Client: A tryptophan on a helix marks this site on an archaeal THUMP domain-containing protein, and the binder is a nanobody.

Target: MQRWNVLLTSYRNERDFLLEELDNYPGTFTPVEFRDVLIGFVKDKKQLLEAVKENYIPSLSRLIPLDSTFHFRIGTFKEKVQEAIDPLTKKIGKEDTFAVRCERRGFEGELSSQEIEREIGSYVWKKLEARSINPEVDLEDPDLLIVIEIVGPRAGVGLIDKELREKYEVIQV

Starting binder: QVQLQESGGGLVQAGGSLRLSCAASGNITSNDLMGWYRQAPGKEREFVAAIQGIDDLRYADSVKGRFTISRDNAKNTVYLQMNSLKPEDTAVYYCASFGGYYWGQGTQVTVSS

This is the structural model for those sequences.
Amino acid sequence: MQRWNVLLTSYRNERDFLLEELDNYPGTFTPVEFRDVLIGFVKDKKQLLEAVKENYIPSLSRLIPLDSTFHFRIGTFKEKVQEAIDPLTKKIGKEDTFAVRCERRGFEGELSSQEIEREIGSYVWKKLEARSINPEVDLEDPDLLIVIEIVGPRAGVGLIDKELREKYEVIQV
Amino acid sequence: QVQLQESGGGLVQAGGSLRLSCAASGNITSNDLMGWYRQAPGKEREFVAAIQGIDDLRYADSVKGRFTISRDNAKNTVYLQMNSLKPEDTAVYYCASFGGYYWGQGTQVTVSS
Repeated sequence: MQRWNVLLTSYRNERDFLLEELDNYPGTFTPVEFRDVLIGFVKDKKQLLEAVKENYIPSLSRLIPLDSTFHFRIGTFKEKVQEAIDPLTKKIGKEDTFAVRCERRGFEGELSSQEIEREIGSYVWKKLEARSINPEVDLEDPDLLIVIEIVGPRAGVGLIDKELREKYEVIQV
Repeated sequence: QVQLQESGGGLVQAGGSLRLSCAASGNITSNDLMGWYRQAPGKEREFVAAIQGIDDLRYADSVKGRFTISRDNAKNTVYLQMNSLKPEDTAVYYCASFGGYYWGQGTQVTVSS
């Protein structure tokens, strides 16, 4: 699996058009086995976000920056996602609210986005409590959002703060 | 959908005891991290106690040794036994599912001196 650190979605049936548009942008972008989904590697994710904000791309629906990505099997998913999330929990402070959002592509009947969100939310809560932080979850407007993007046997996680979500509308979580 | 219903609040004298109940409905199991927050007038909501399974128990320092959290899996209910109550325990107590962000409506506990 090649390195990747961004996930993009297009509007329905516009992935090829989006892929062509992305030739004009920094990074390498590759279609995956799911419709309207691309993964990519970008050296400077903020540069990409600024470029997309300044130069509207009609076919682009979502752009999700990721801090860590990995391959997994069903039996290794829980351990790997926890390992990828651990450094992100260190960025959640005393006064922060958080939430976990998971988008699952593949593994129907074997993985559930809602169960993953609850399990990882509980995991994060306990990690913060062990550091004497009494965290609160806010699903509507969290200060810090942990995103989990599952793309077949690949997954990525990221921490997206409120400022970033407010600045870039394409980060639709 | 998950719904949480607290009960057992009321007025009690300092030094007394009270047991709160939280009945969970919907897709809640013993593996869910459940527990209690409280909010006194004019103060921020604060953590009180949490339970996952039957033996992963956590307490705020202010209630350790006085409060005991437990659950009855057959009734899908979480309990908070509050002993040696103090006036500073006066608050609205909220049941919560911590990982899923479900909250009850709250039950008032008032500890008189």

Consultant: That is target Trp125, numbering each chain sequentially rather than by an antibody scheme. Every structure and binding outcome here is a computed prediction, with nothing measured.

Client: The first round changes binder Asp32 to Leu, Leu33 to Arg and Tyr101 to Asp. On the target, Asp32 pairs with Arg118, Leu33 touches Ser122, Trp125 and Lys126, and Tyr101 covers Val137 and Leu139. How would you classify the variant?

Consultant: Affinity-reducing, by prediction. Losing a salt bridge and putting charges against hydrophobic surfaces could both contribute.

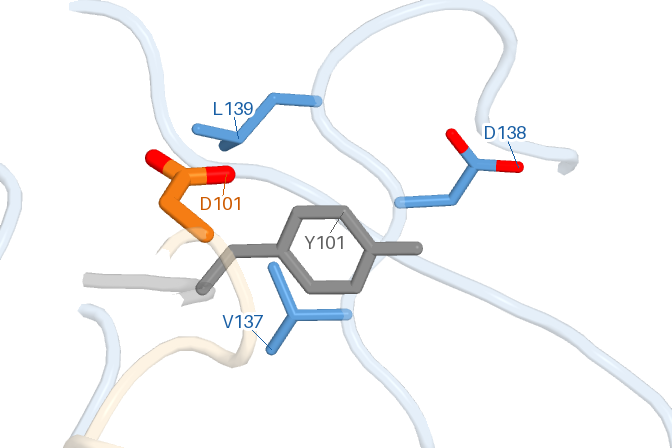
Binder Tyr101 to Asp is overlaid on the earlier pose, old side chain gray and new orange, with target Val137, Asp138 and Leu139 in blue. Throughout, dashed lines are the polar contacts of just the one model drawn; the description keeps to bonds found in a majority of the models.

Client: Binder Asn27 grazes target Arg118. True or false: Asn27 to Trp would boost predicted affinity.

Consultant: False; predicted affinity goes down. No reliable pose emerges, and so faint a contact explains little.

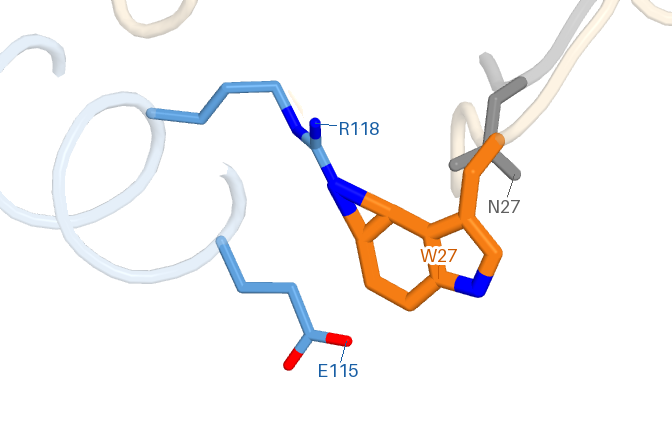
Binder Asn27 to Trp appears with target Glu115 and Arg118.

Client: Next come binder Asp56 to Asn, Gly99 to Val and Tyr101 to Arg. Asp56 pairs with target Lys126, Gly99 skims the helix, and Tyr101 covers the hydrophobic patch. Is this stronger than the running best?

Consultant: No, it is predicted to be far weaker. Lost charge pairing, crowding or poorer packing could each be responsible.

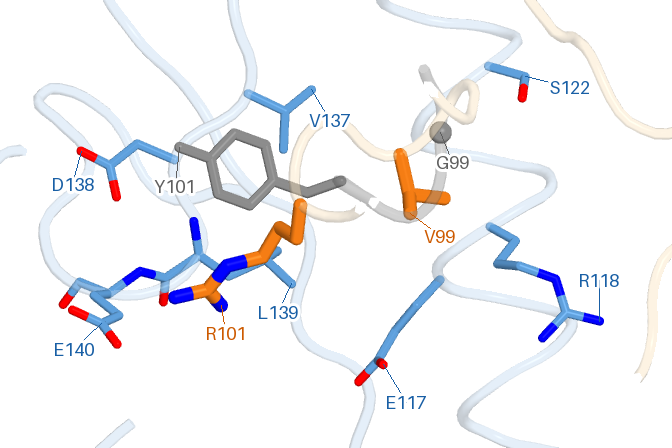
Binder Tyr101 to Arg and Gly99 to Val are overlaid on the earlier pose near target Arg118, Val137 and Leu139.

Client: Binder Phe98 rests against target Trp125. What happens to affinity with Phe98 to Asn?

Consultant: Predicted affinity falls sharply. In this design, a small amide apparently cannot make up for the aromatic packing.

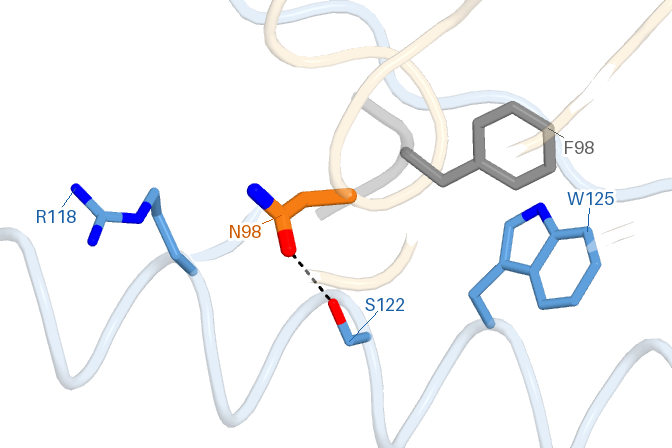
Binder Phe98 to Asn appears with target Arg118, Ser122 and Trp125.

Client: Take binder Asp32 to Tyr, Arg58 to Glu and Gly100 to Asn. On the target, Asp32 pairs with Arg118, Arg58 pairs with Glu129 beside Lys126, and Gly100 brushes Arg118 and Leu139. What does this do to binding?

Consultant: It greatly weakens modelled binding, perhaps because both salt bridges lose their partners.

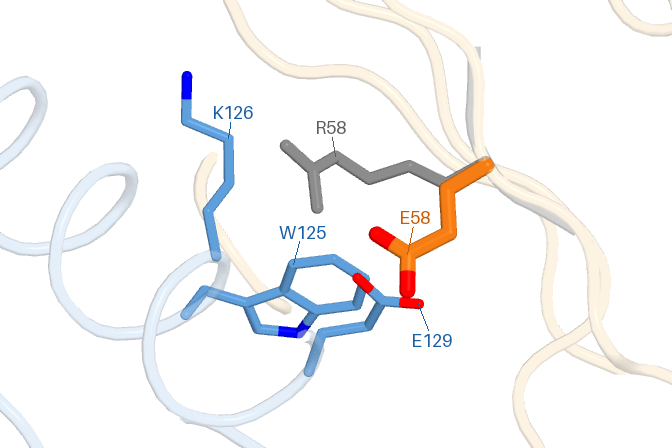
Binder Arg58 to Glu is overlaid on the earlier pose near target Trp125, Lys126 and Glu129.

Client: Would binder Arg58 to His, at that spot between target Lys126 and Glu129, tighten or loosen the grip?

Consultant: Tighten it, the prediction says, and this becomes the running best. His58 lies against target Trp125, Lys126 and Glu129, hydrogen bonding to the glutamate. Being mostly neutral, histidine probably relieves repulsion from the lysine while keeping a polar contact.

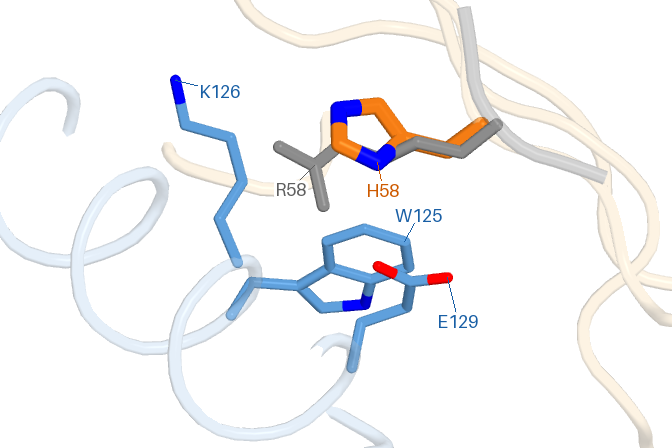
Binder Arg58 to His appears with target Trp125, Lys126 and Glu129.

Client: On that background, classify binder Asn27 to Arg, Asp32 to Val and Tyr102 to Phe. Target Arg118 has a backbone hydrogen bond with Asn27 and a salt bridge with Asp32, while Tyr102 has no lasting contact.

Consultant: Strongly affinity-reducing, as computed. Removing an acid and adding a positive charge near the target's arginine may be the cause.

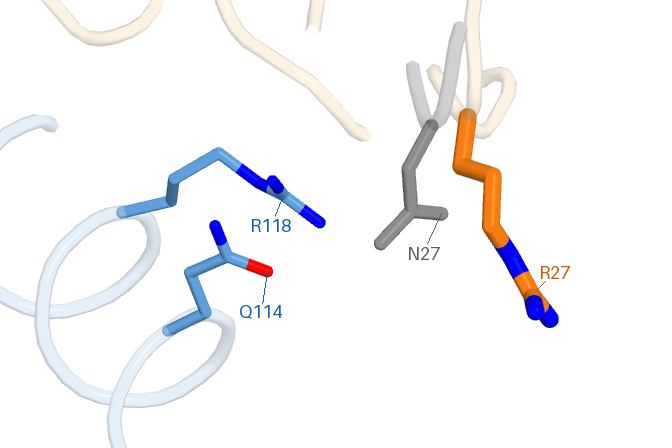
Binder Asn27 to Arg is overlaid on the earlier pose near target Gln114 and Arg118.

Client: Now binder Ala50 to Gly, Gly99 to Ser and Tyr101 to Leu. On the target, Ala50 touches Trp125, Gly99 skims the helix, and Tyr101 meets Ala99, Val137 and Leu139. True or false: predicted affinity improves.

Consultant: False; it is predicted to drop steeply. Packing may suffer at either patch, though the mutations cannot be separated.

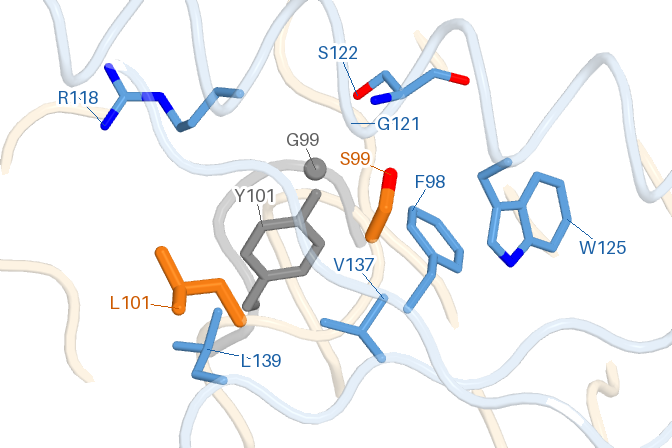
Binder Tyr101 to Leu and Gly99 to Ser are overlaid on the earlier pose near target Ser122, Val137 and Leu139.

Client: Binder Tyr101 also hydrogen bonds to the backbone of target Val100. Is Tyr101 to Arg alone stronger than the running best?

Consultant: No, far weaker in the prediction. The patch likely prefers a ring tipped with a hydroxyl to a flexible, charged chain.

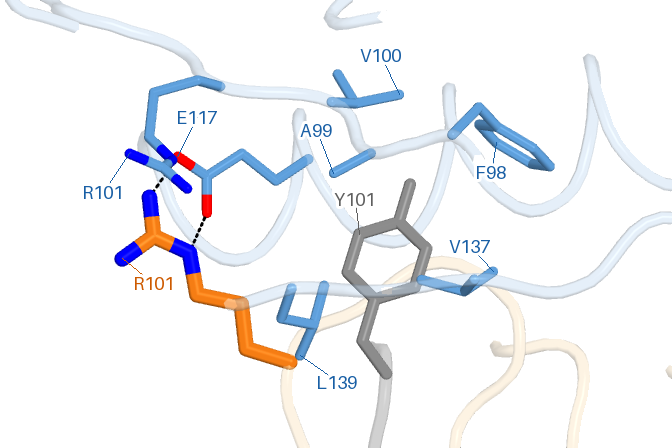
Binder Tyr101 to Arg appears with target Ala99, Val100, Val137 and Leu139.

Client: Binder Gly99 lightly contacts target Glu117, Arg118, Gly121 and Ser122. What happens with Gly99 to Gln?

Consultant: Computed affinity falls a long way. There is probably little room for a side chain so near the helix.

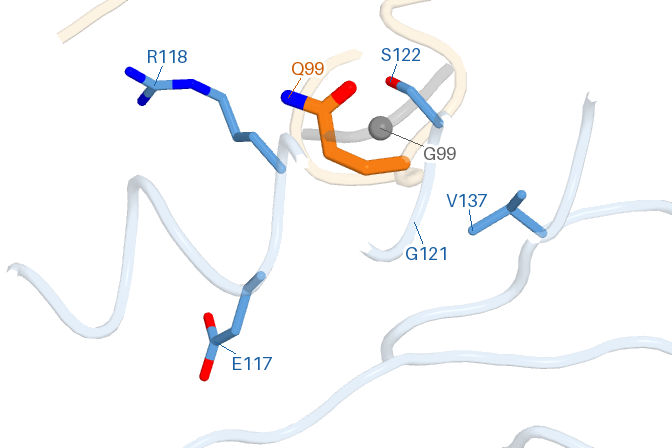
Binder Gly99 to Gln appears with target Glu117, Arg118, Gly121 and Ser122.

Client: Binder Leu33 sits against target Ser122 and Trp125. What does Leu33 to Met do?

Consultant: It weakens predicted binding severely. Both residues are hydrophobic, so leucine's branched shape may be what fits.

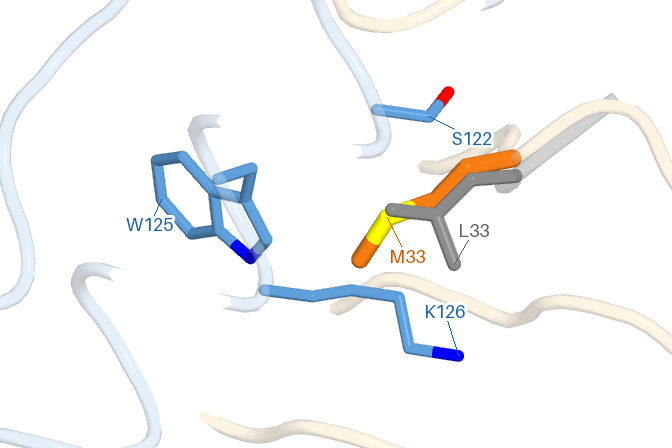
Binder Leu33 to Met appears with target Ser122, Trp125 and Lys126.

Client: This round combines binder Gln52 to Glu, His58 to Tyr and Phe98 to Asn. On the target, Gln52 hydrogen bonds to Lys126, His58 contacts Trp125, Lys126 and Glu129, and Phe98 touches Trp125. Tighter or looser?

Consultant: Tighter, as modelled, and all three carry forward. Glu52 forms a salt bridge with target Lys126, while binder Asp56 loses its own. Tyr58 keeps the packing without the hydrogen bond. Asn98 touches target Arg118 and hydrogen bonds to target Ser122. Elsewhere, binder Gly99 gains a backbone-to-backbone hydrogen bond with target Val137, and binder Tyr101 reaches target Glu117 and Arg118.

Asn98 fares badly alone in the starting design, so its effect seems to depend on its neighbours. No single mutation can take the credit.

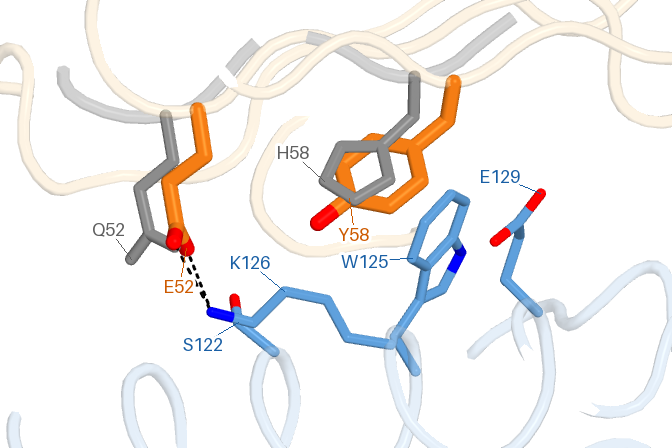
Binder His58 to Tyr and Gln52 to Glu appear with target Ser122, Trp125, Lys126 and Glu129.

Client: Classify binder Glu52 to Gln, Asn98 to Gly and Gly100 to Pro. The first two hold the contacts just described, and Gly100 grazes target Val137 and Leu139.

Consultant: Heavily affinity-reducing, by prediction. The charge and amide behind those contacts are gone, and proline may distort the loop.

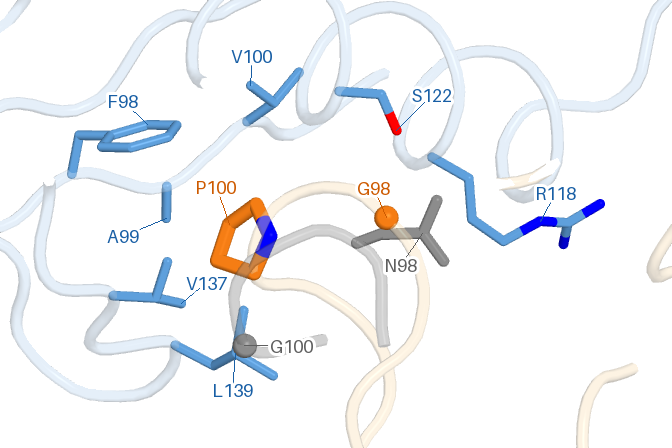
Binder Asn98 to Gly and Gly100 to Pro appear with target Arg118, Ser122, Val137 and Leu139.

Client: Binder Tyr101 now lies against target Glu117, Arg118, Val137 and Leu139, hydrogen bonding to the target backbone at Val100 and Glu117. True or false: Tyr101 to Met would boost predicted affinity.

Consultant: False; expected affinity goes far down. Methionine has neither ring nor hydroxyl, which suggests that hydrophobicity alone is insufficient.

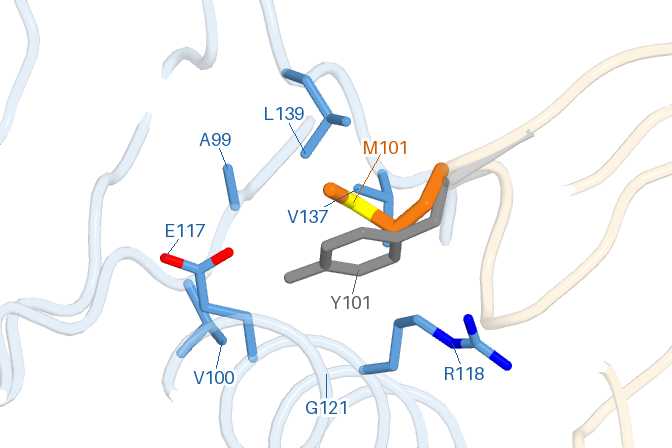
Binder Tyr101 to Met is overlaid on the earlier pose near target Val100, Glu117, Val137 and Leu139.

Client: With binder Gly99 now bonded to the backbone of target Val137, is Gly99 to Gln stronger than the running best?

Consultant: No, it is again predicted to be much weaker. A side chain plausibly keeps the backbones from approaching.

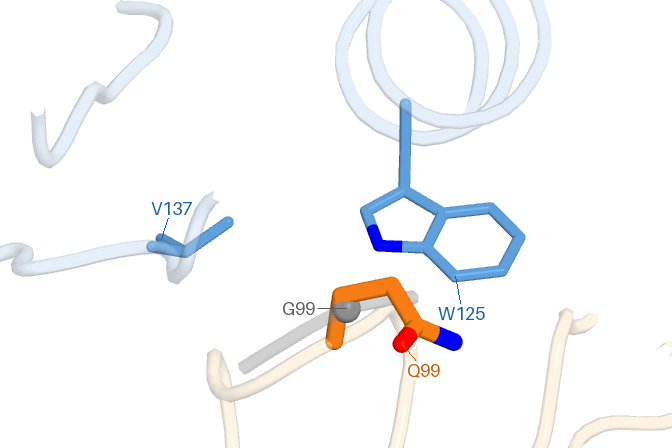
Binder Gly99 to Gln appears with target Trp125 and Val137.

Client: What happens with binder Asp32 to Glu, Tyr58 to Met and Gly99 to Trp? On the target, Asp32 pairs with Arg118, Tyr58 meets Trp125, Lys126 and Glu129, and Gly99 bonds to Val137.

Consultant: Modelled affinity falls steeply. Bulk replacing the glycine is a likely suspect, given the glutamine results, but the other mutations may contribute.

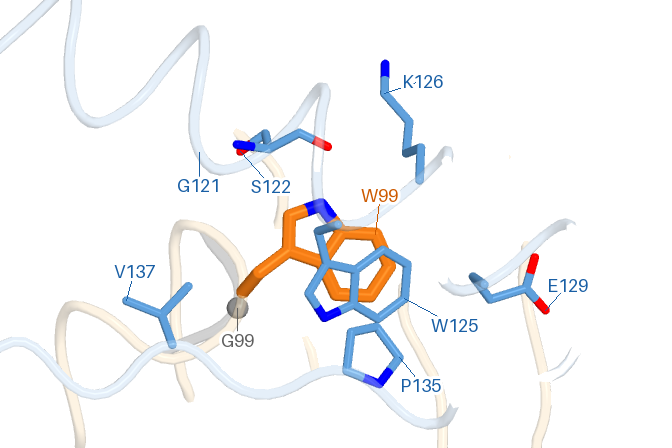
Binder Gly99 to Trp is overlaid on the earlier pose near target Gly121, Trp125 and Val137.

Client: What does binder Tyr58 to His do, replacing the ring against target Trp125, Lys126 and Glu129?

Consultant: It greatly strengthens predicted binding and is kept. His58 still touches the tryptophan and lysine and regains the hydrogen bond to target Glu129, probably because its smaller ring places a donor suitably. Other contacts shift too: binder Asn31 replaces Asn27 in a backbone hydrogen bond with target Arg118, and binder Arg45 gains one with target Asn134.

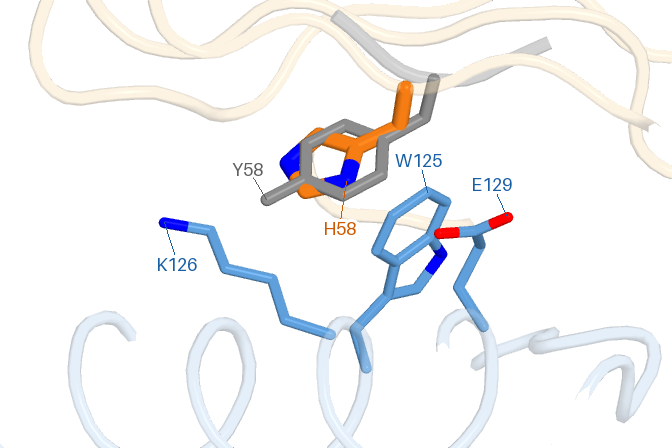
Binder Tyr58 to His appears with target Trp125, Lys126 and Glu129.

Client: Which design is best overall?

Consultant: That one, predicted to bind far better than the start. It carries Gln52 to Glu, Arg58 to His and Phe98 to Asn.

Final binder: QVQLQESGGGLVQAGGSLRLSCAASGNITSNDLMGWYRQAPGKEREFVAAIEGIDDLHYADSVKGRFTISRDNAKNTVYLQMNSLKPEDTAVYYCASNGGYYWGQGTQVTVSS

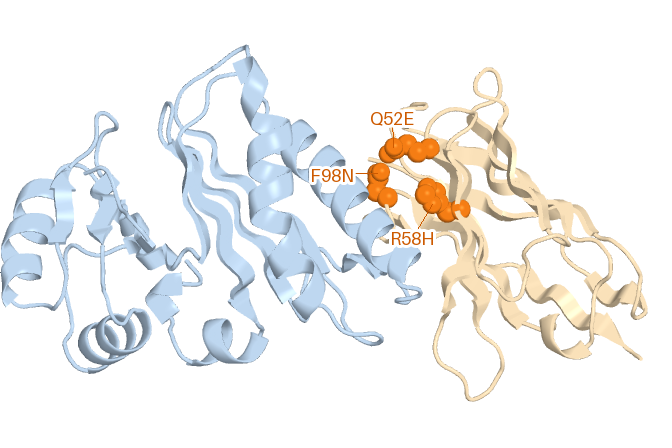
The final complex shows the target in pale blue and the binder in pale orange, with side chains that differ from the start as orange spheres.

Client: What does this target want from a binder?

Consultant: The predictions favor surrounding target Trp125 with binder Leu33, Phe47, Ala50 and His58, plus a hydrogen bond from binder Tyr37. At binder position 58, histidine beats arginine and tyrosine, apparently by bonding to target Glu129 without repelling target Lys126. Binder acids Glu52 and Asp56 pair with that lysine, and binder Arg45 pairs with target Glu136. Binder Asn98 is favored only in designs that also carry Glu52.

Near target Val137 and Leu139, the predictions favor binder Gly99 for close backbone approach and Tyr101 for aromatic packing. They argue against adding a side chain at binder position 99, putting charged or aliphatic residues at 101, or trading Leu33 even for methionine.